# Mutating an antibody Fv against a STAS domain-containing protein

The target was a STAS domain-containing protein from Rhodanobacteraceae.

Target sequence, possibly one domain of the protein (residues unprefixed): MAGKRKTAPDGAHDHAAAAEVDTGRSEDALVVLPADCRMAAQAALKEELLGALKAGAIVLDGARVERTDTAALQMLVVFRRELDKCGGTLSWRGTSDALNEAAGVLGLVQILELPAIEPA

Starting Fv (heavy chain H:, light chain L:, each numbered sequentially): VH: QVQLVQSGAEVKKPGSSVKVSCKASGGTSGIYYISWVRQAPGQGLEYLGEVFLTFDIINYNKKFKGRVTITADKSTSTAYMELSSLRSEDTAVYYCARDEISLSGTGTSEYYWGQGTMVTVSS VL: DVVMTQSPLSLPVTLGQPASISCRSSQSLVRRYGNADLNWFQQRPGQSPRRLIYKVSNRASGVPDRFSGSGSGTDFTLKISRVEAEDVGVYYCMQQSRFPYTFGQGTKLEIK

Predicted starting complex, target first:
């Protein structure tokens, strides 16, 4: 979770540059996806996800999603990869039919680690 | 066809800096990172860091964090890596790479490499 | 950092014969879903690397099916079922599970 920060790899100590996973924290960061999870919501969602990366464990609540697009799903894939880099976890509290259908059409169910889709 | 074209070879003195460019052509609309990797003569590969231009996410290998600066110019599709306080052991070929994340769900993903930029650090 | 250890470091092979390269990680690369983010790259003499295999066993575009990857956890293998002259070069494994991403030391494949 280095973000835009720089740190010195050797010969110098960076006092605050390392990405911080607070080993004293026990709380997951909850990010609730909005009902309209398309491009217009992207900036607010990006900032919320960037803030949540610091926690090292992110719980997504996608149960309210009624509309989404490729850009929103791409953002989630990027943040999934960013969590992997620091050994963080991403999990789902809930999903919606709209979210599951969009991820399925785009082939992103495994990459996003969506919960098993309920048959019919 | 995606191509990554890097700036030319450089000869530098210890203590100075070098800035290597990596220009993408043949543009795609996919999700990708631009990665920086180096290879000292006769040695293996070492990951320096990466940038995701769309969200300005930059990750540095902590070994180089105080000396490596990665930037990008979206308007020219060009990424840059600057290494400061050069030492003789920084002599290497510096590669950029385009690490694509597949959105089709096929499991196919692409990984393109630039031609490399030789940086020689000598007195 | 995750250390990737390759074996052997030098691999002389008779043309047309199989070759096998081992890669071991210092930490488990197990994922909840799917294969580990374990890649294999080939670097022919004087060239940039190219990716052969991603996610343990998926061949990259244009890679012949004589190349295959397998493994899980900490132990991974690249196999070439029938070595051709064009396969000469250095092979690297790379893990993309934990940042910074790390490469093995390389295995130099040569024709006997």
């Amino acid at each position: 979770m280095a973000g835009k920060r720089k740190t010195a790899p050797d010969g110098a100590h960076d006092h605050a540059a390392a990405a911080e996973v607070d080993t004293g924290r026990s709380e997951d960061a909850l990010v609730v996806l909005p009902a309209d999870c398309r491009m217009a919501a992207q900036a607010a969602l990006k900032e919320e996800l960037l803030g949540a990366l610091k926690a090292g464990a992110i719980v997504l609540d996608g149960a309210r999603v009624e509309r989404t697009d490729t850009a929103a799903l791409q953002m989630l894939v990027v943040f999934r990869r960013e969590l992997d880099k620091c050994g963080g976890t991403l999990s789902w509290r809930g999903t919606s039919d709209a979210l599951n259908e969009a991820a399925g059409v785009l082939g992103l169910v495994q990459i996003l680690e969506l919960p098993a889709i309920e048959p019919a | 066809q995606v191509q990554l074209v890097q700036s030319g070879a450089e000869v530098k003195k210890p203590g100075s800096s070098v800035k290597v460019s990596c220009k993408a052509s043949g543009g795609t609309s996919g999700i990708y990172y631009i990665s920086w990797v180096r290879q000292a003569p006769g040695q293996g590969l070492e990951y320096l860091g990466e940038v995701f231009l769309t969200f300005d996410i930059i990750n540095y290998n902590k070994k180089f964090k105080g000396r490596v600066t990665i930037t990008a110019d979206k308007s020219t599709s060009t990424a840059y890596m600057e290494l400061s306080s050069l030492r003789s052991e920084d002599t290497a070929v510096y590669y950029c790479a385009r690490d694509e994340i597949s959105l089709s769900g096929t499991g196919t993903s692409e990984y393109y490499w630039g031609q490399g930029t030789m940086v020689t650090v000598s007195s | 950092d995750v250390v990737m250890t390759q074996s052997p470091l030098s691999l002389p092979v008779t043309l047309g014969q199989p070759a096998s390269i081992s890669c071991r990680s210092s930490q488990s690369l197990v994922r909840r879903y799917g294969n580990a983010d374990l890649n294999w790259f080939q670097q022919r003499p004087g060239q940039s690397p190219r990716r052969l295999i991603y996610k343990v066993s998926n061949r990259a575009s244009g890679v012949p099916d004589r190349f295959s990857g397998s493994g899980s956890g900490t132990d991974f293998t690249l196999k070439i079922s029938r070595v051709e002259a064009e396969d000469v070069g250095v092979y690297y494994c790379m893990q993309q599970s934990r940042f910074p991403y790390t490469f093995g030391q390389g295995t130099k494949l040569e024709i006997k």

All structures and changes in binding described here were computed, not measured.

## 1. L:p.Ser97Asn

L:Ser97, in CDR-L3, only grazed target residues Asp84 and Lys85. The asparagine mutant was predicted to bind better and became the parent sequence. Asparagine touched the same residues just as lightly, but the binding pose shifted. Its own contacts did not explain the gain.

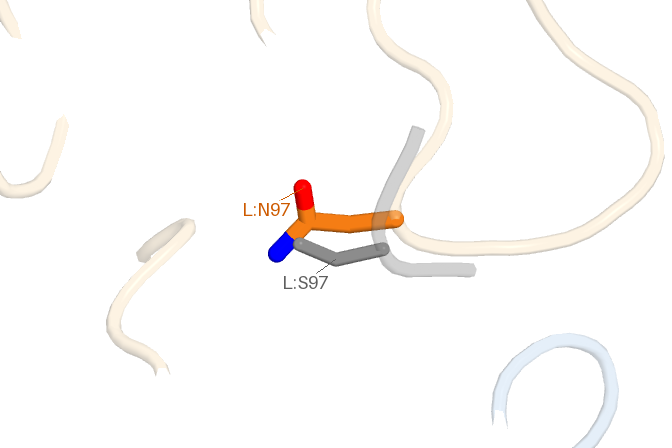
L:p.Ser97Asn, with the old side chain gray and the new one orange; target residues, blue in close-ups, were too distant to draw here. These views use one predicted model apiece and draw its polar contacts as dashes; some don't hold up in repeat predictions, and the text doesn't count them.

## 2. H:p.Ile57Val

In CDR-H2, H:Ile57 rested against Leu50 and Glu82. Shortening it to valine gave a poorer predicted binder, which was dropped. No reliable pose emerged, so the reason was uncertain, but isoleucine's extra carbon may have been needed to reach these helical residues.

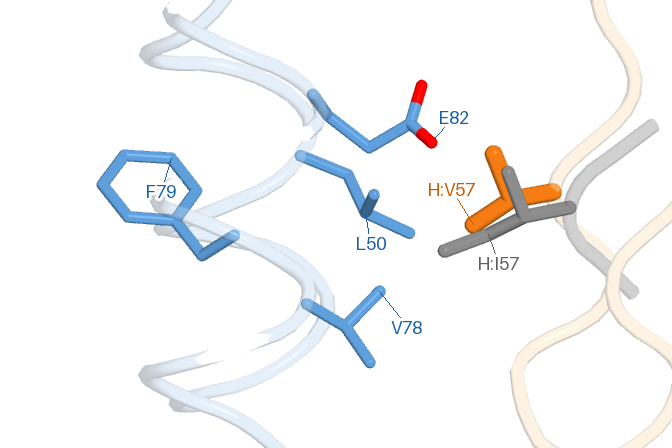
H:p.Ile57Val beside target Leu50, Val78, Phe79 and Glu82.

## 3. H:p.Ser104Gln

H:Ser104 of CDR-H3 brushed Leu106 and Gly107. Glutamine left predicted binding about the same, and the parent sequence stood. The longer side chain settled against Gly107, while L:Arg98 lost contact with Gly87 and L:Arg31 moved away from the like-charged Arg80. These changes may have offset one another.

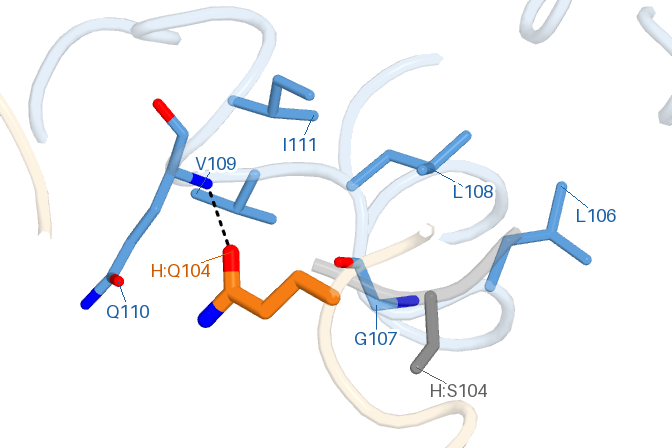
H:p.Ser104Gln with the target stretch from Leu106 to Ile111.

## 4. H:p.Asn59Tyr

H:Asn59, in CDR-H2, hydrogen-bonded to Glu82. Tyrosine brought a large predicted loss and was rejected. The mutant could not be placed on the target with confidence. Probably the bulky ring neither fitted the space nor reproduced the short amide's bond to the carboxylate.

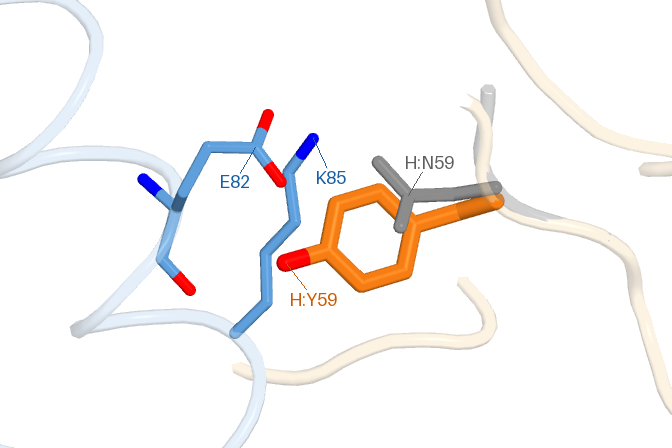
H:p.Asn59Tyr laid onto the parent's pose, with target Glu82 and Lys85.

## 5. L:p.Arg32Asn

L:Arg32 of CDR-L1 formed a salt bridge with Glu113, in a target loop. With asparagine there, predicted binding hardly changed, so arginine stayed. The new residue scarcely reached Glu113, but L:Arg31 no longer sat close to Arg80. Reduced repulsion may have compensated for the lost bridge.

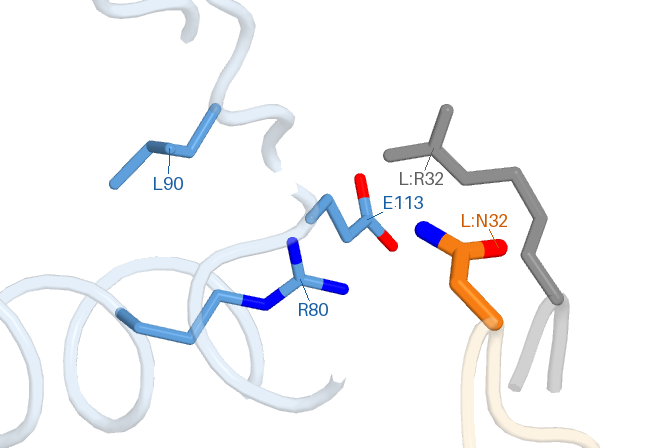
L:p.Arg32Asn near target Arg80, Leu90 and Glu113.

## 6. L:p.Tyr33Asn

The neighbouring L:Tyr33 leaned on Glu113. Its asparagine mutant was neither a better nor a poorer predicted binder and was not kept. The pose shifted, L:Asn33 hydrogen-bonded to Glu113, and L:Arg98 gained contact with Cys86. The new contacts apparently made up for the ring's modest packing.

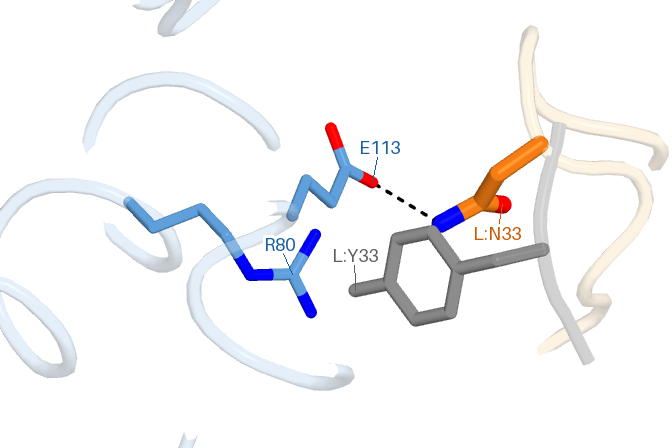
L:p.Tyr33Asn with target Arg80 and Glu113, the old binder laid onto the new pose.

## 7. L:p.Arg98Met

In CDR-L3, L:Arg98 lay against the target loop residue Gly87. Methionine produced no clear predicted gain or loss and was set aside. It made no lasting contact with the target. Elsewhere, L:Arg31 and L:Arg32 gained packing against Asp84 and Glu113 respectively, while L:Tyr101 lost its hydrogen bond to Arg81. The Gly87 contact seemed dispensable.

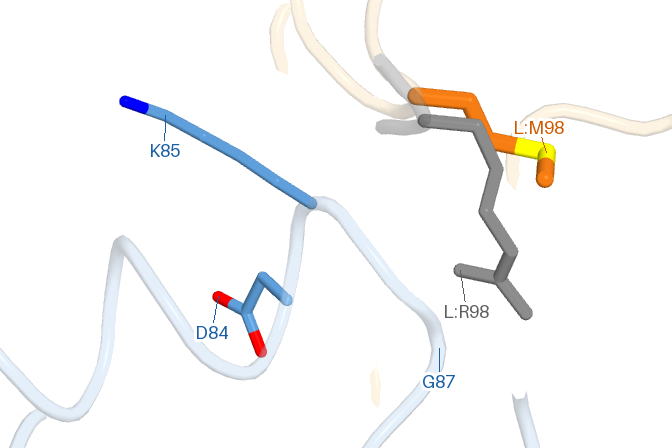
L:p.Arg98Met alongside target Asp84, Lys85 and Gly87.

## 8. H:p.Tyr33Arg

H:Tyr33, in CDR-H1, packed against Arg81 and Glu82 and hydrogen-bonded to the latter. The arginine mutant was predicted to bind far worse and was discarded. It had no dependable pose. Although arginine could in principle pair with Glu82, losing the ring and adding positive charge near Arg81 and Lys85 probably outweighed any such benefit.

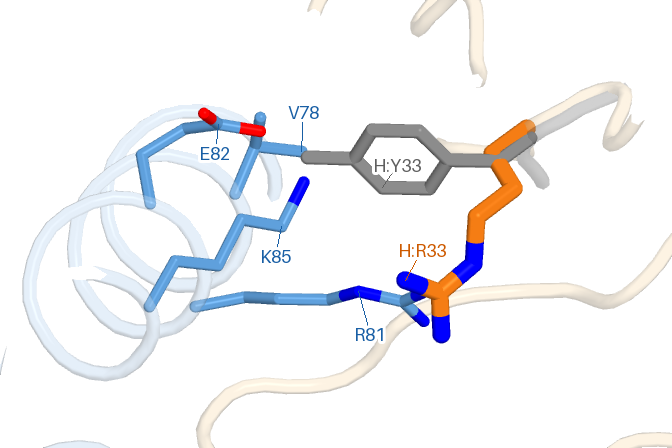
H:p.Tyr33Arg laid onto the parent's pose, among target Val78, Arg81, Glu82 and Lys85.

## 9. L:p.Arg32Ser

L:Arg32, still salt-bridged to Glu113, was next replaced by serine. The modelled interface improved, and this mutant became the parent sequence. L:Ser32 hydrogen-bonded to Glu113, L:Tyr33 gained packing and a hydrogen bond with Asp84, and H:Phe55 reached Met39.

L:Arg31 also left the vicinity of Arg80, but asparagine had achieved that in mutant 5 without a gain. Serine's advantage more likely lay in holding on to Glu113 while letting the adjacent tyrosine settle onto the target.

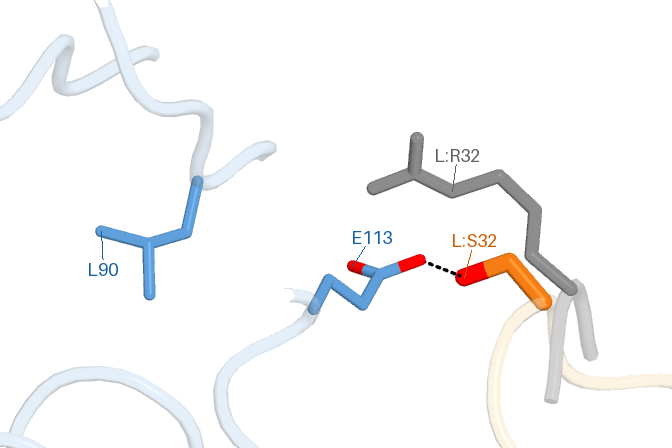
L:p.Arg32Ser with target Leu90 and Glu113.

## 10. H:p.Phe55Tyr

H:Phe55 of CDR-H2 nestled among Met39, Lys46, Met75, Val78 and Phe79. Adding a hydroxyl to its ring caused a predicted loss, so phenylalanine was retained. Tyrosine kept all these contacts except Met39. The likely cost was placing a polar group in a largely hydrophobic patch, where it found no hydrogen bond to the target.

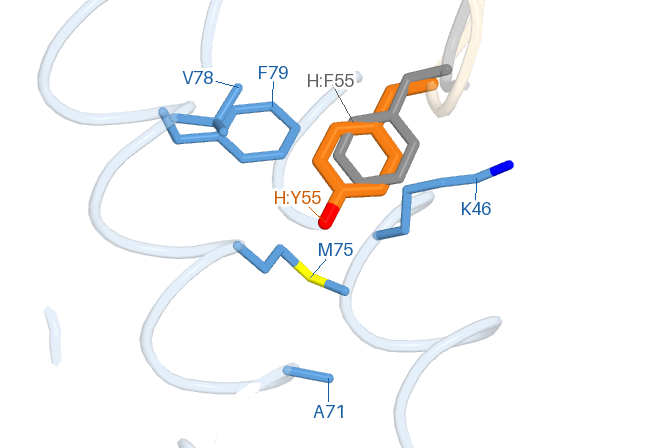
H:p.Phe55Tyr with target Lys46, Ala71, Met75, Val78 and Phe79, the old binder laid onto the new pose.

## 11. L:p.Tyr33Asn

This mutation returned in a parent sequence where L:Tyr33 touched Arg80, Asp84, Gln110, Ile111 and Glu113 and hydrogen-bonded to Asp84. The modelled interface deteriorated sharply, and tyrosine stayed. Asparagine contacted only Glu113, and H:Phe55 lost Met39.

The same mutation had been neutral in mutant 6, whose parent differed only at L:32. With serine there, the ring was much more engaged, so there was presumably more to lose. A mutation's effect depended on its neighbour.

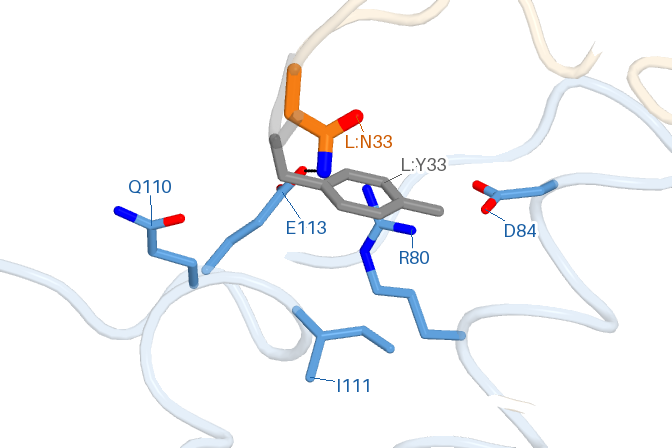
L:p.Tyr33Asn amid target Arg80, Asp84, Gln110, Ile111 and Glu113.

## 12. H:p.Gly105Thr

H:Gly105, in CDR-H3, made only glancing contact with Leu106 and Gly107. The threonine mutant was predicted to bind about as well and was not adopted. Threonine packed against Gln110 and hydrogen-bonded to it, while H:Phe55 again lost Met39. The new bond may have done little more than replace bonds to water.

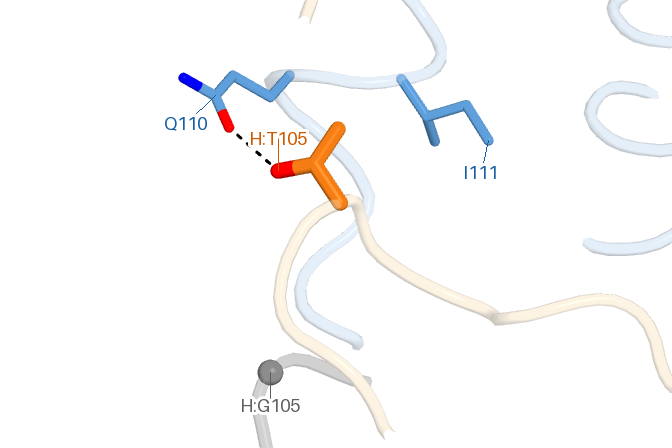
H:p.Gly105Thr with target Gln110 and Ile111, the old binder laid onto the new pose.

## 13. H:p.Phe52Met

In CDR-H2, H:Phe52 sat against Val78. Methionine made a better predicted binder, which became the parent sequence. It too packed against Val78, and the differences lay elsewhere: H:Asp56 formed a salt bridge with Lys46, and Lys85 gained a hydrogen bond from H:Tyr33 and packing from L:Tyr101. Meanwhile H:Phe55 lost Met39 and H:Ile57 lost Leu50. A flexible hydrophobic side chain may have covered Val78 while allowing better polar contacts around it.

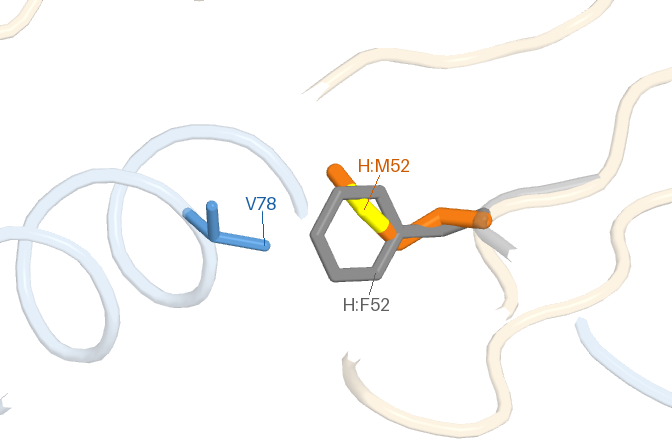
H:p.Phe52Met with target Val78, the old binder laid onto the new pose.

## 14. H:p.Gly30Ser

H:Gly30 of CDR-H1 had no persistent contact with the target. Predicted binding was essentially unchanged by serine, and glycine remained. Serine did not engage the target either, which probably explained the result. A backbone hydrogen bond between H:Gly105 and Leu106 disappeared at no evident cost.

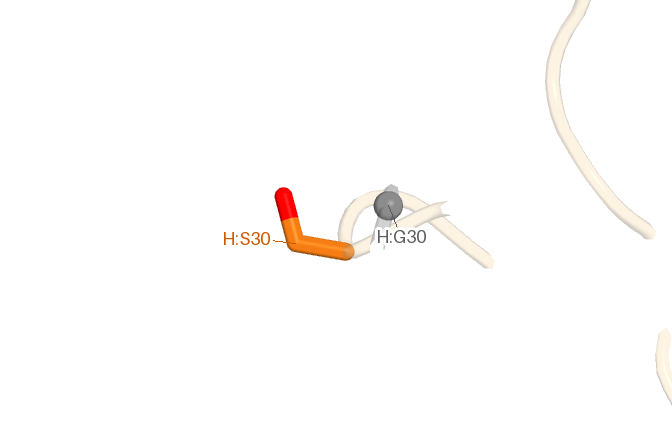
H:p.Gly30Ser, with no target residue near enough to draw.

## 15. H:p.Ile101Val

H:Ile101, in CDR-H3, pressed against Arg81. Valine gave a comparable predicted binder and was not carried forward. It packed against Val78 instead, and H:Tyr33 lost its hydrogen bond to Lys85. One packing contact on this helix apparently substituted for another.

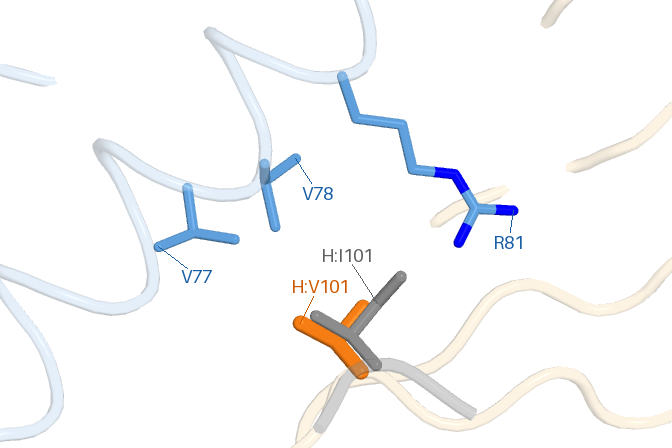
H:p.Ile101Val next to target Val77, Val78 and Arg81.

## The final design and what the target wanted

The best design combined L:p.Ser97Asn, L:p.Arg32Ser and H:p.Phe52Met. It was predicted to bind far better than the starting Fv, and its interface was modelled with confidence.

Final sequence: VH: QVQLVQSGAEVKKPGSSVKVSCKASGGTSGIYYISWVRQAPGQGLEYLGEVMLTFDIINYNKKFKGRVTITADKSTSTAYMELSSLRSEDTAVYYCARDEISLSGTGTSEYYWGQGTMVTVSS VL: DVVMTQSPLSLPVTLGQPASISCRSSQSLVRSYGNADLNWFQQRPGQSPRRLIYKVSNRASGVPDRFSGSGSGTDFTLKISRVEAEDVGVYYCMQQNRFPYTFGQGTKLEIK

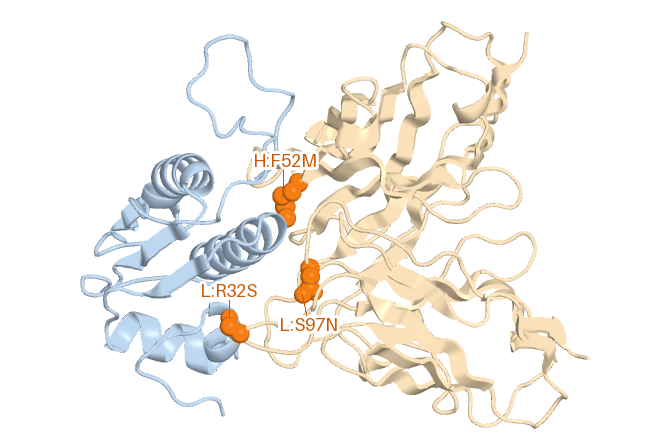
The final complex, with the target pale blue, the binder pale orange and the side chains that differ from the start as orange spheres.

The predictions favored a binder that gripped the helical stretch from Gln74 to Lys85. Its hydrophobic part, around Met75 and Val78, suited nonpolar side chains: phenylalanine over tyrosine at H:55, and methionine over phenylalanine at H:52. Nearby, H:57 did better with isoleucine than with the shorter valine.

The charged part called for well-placed polar partners. H:Tyr33 and H:Asn59 hydrogen-bonded to Glu82, while H:Asp99, H:Glu50 and L:Arg31, none of them mutated, formed salt bridges with Arg81, Lys85 and Asp84 respectively. Toward Glu113, the predictions favored a small hydrogen-bonding serine at L:32 together with tyrosine at L:33. Asparagine was preferred at L:97 for no clear reason, and the mutations tried at H:30, H:101, H:104, H:105 and L:98 made little difference.

The changes most worth avoiding, given their large predicted losses, were a positively charged arginine at H:33, a bulky tyrosine at H:59, and removal of the L:Tyr33 ring once serine stood beside it.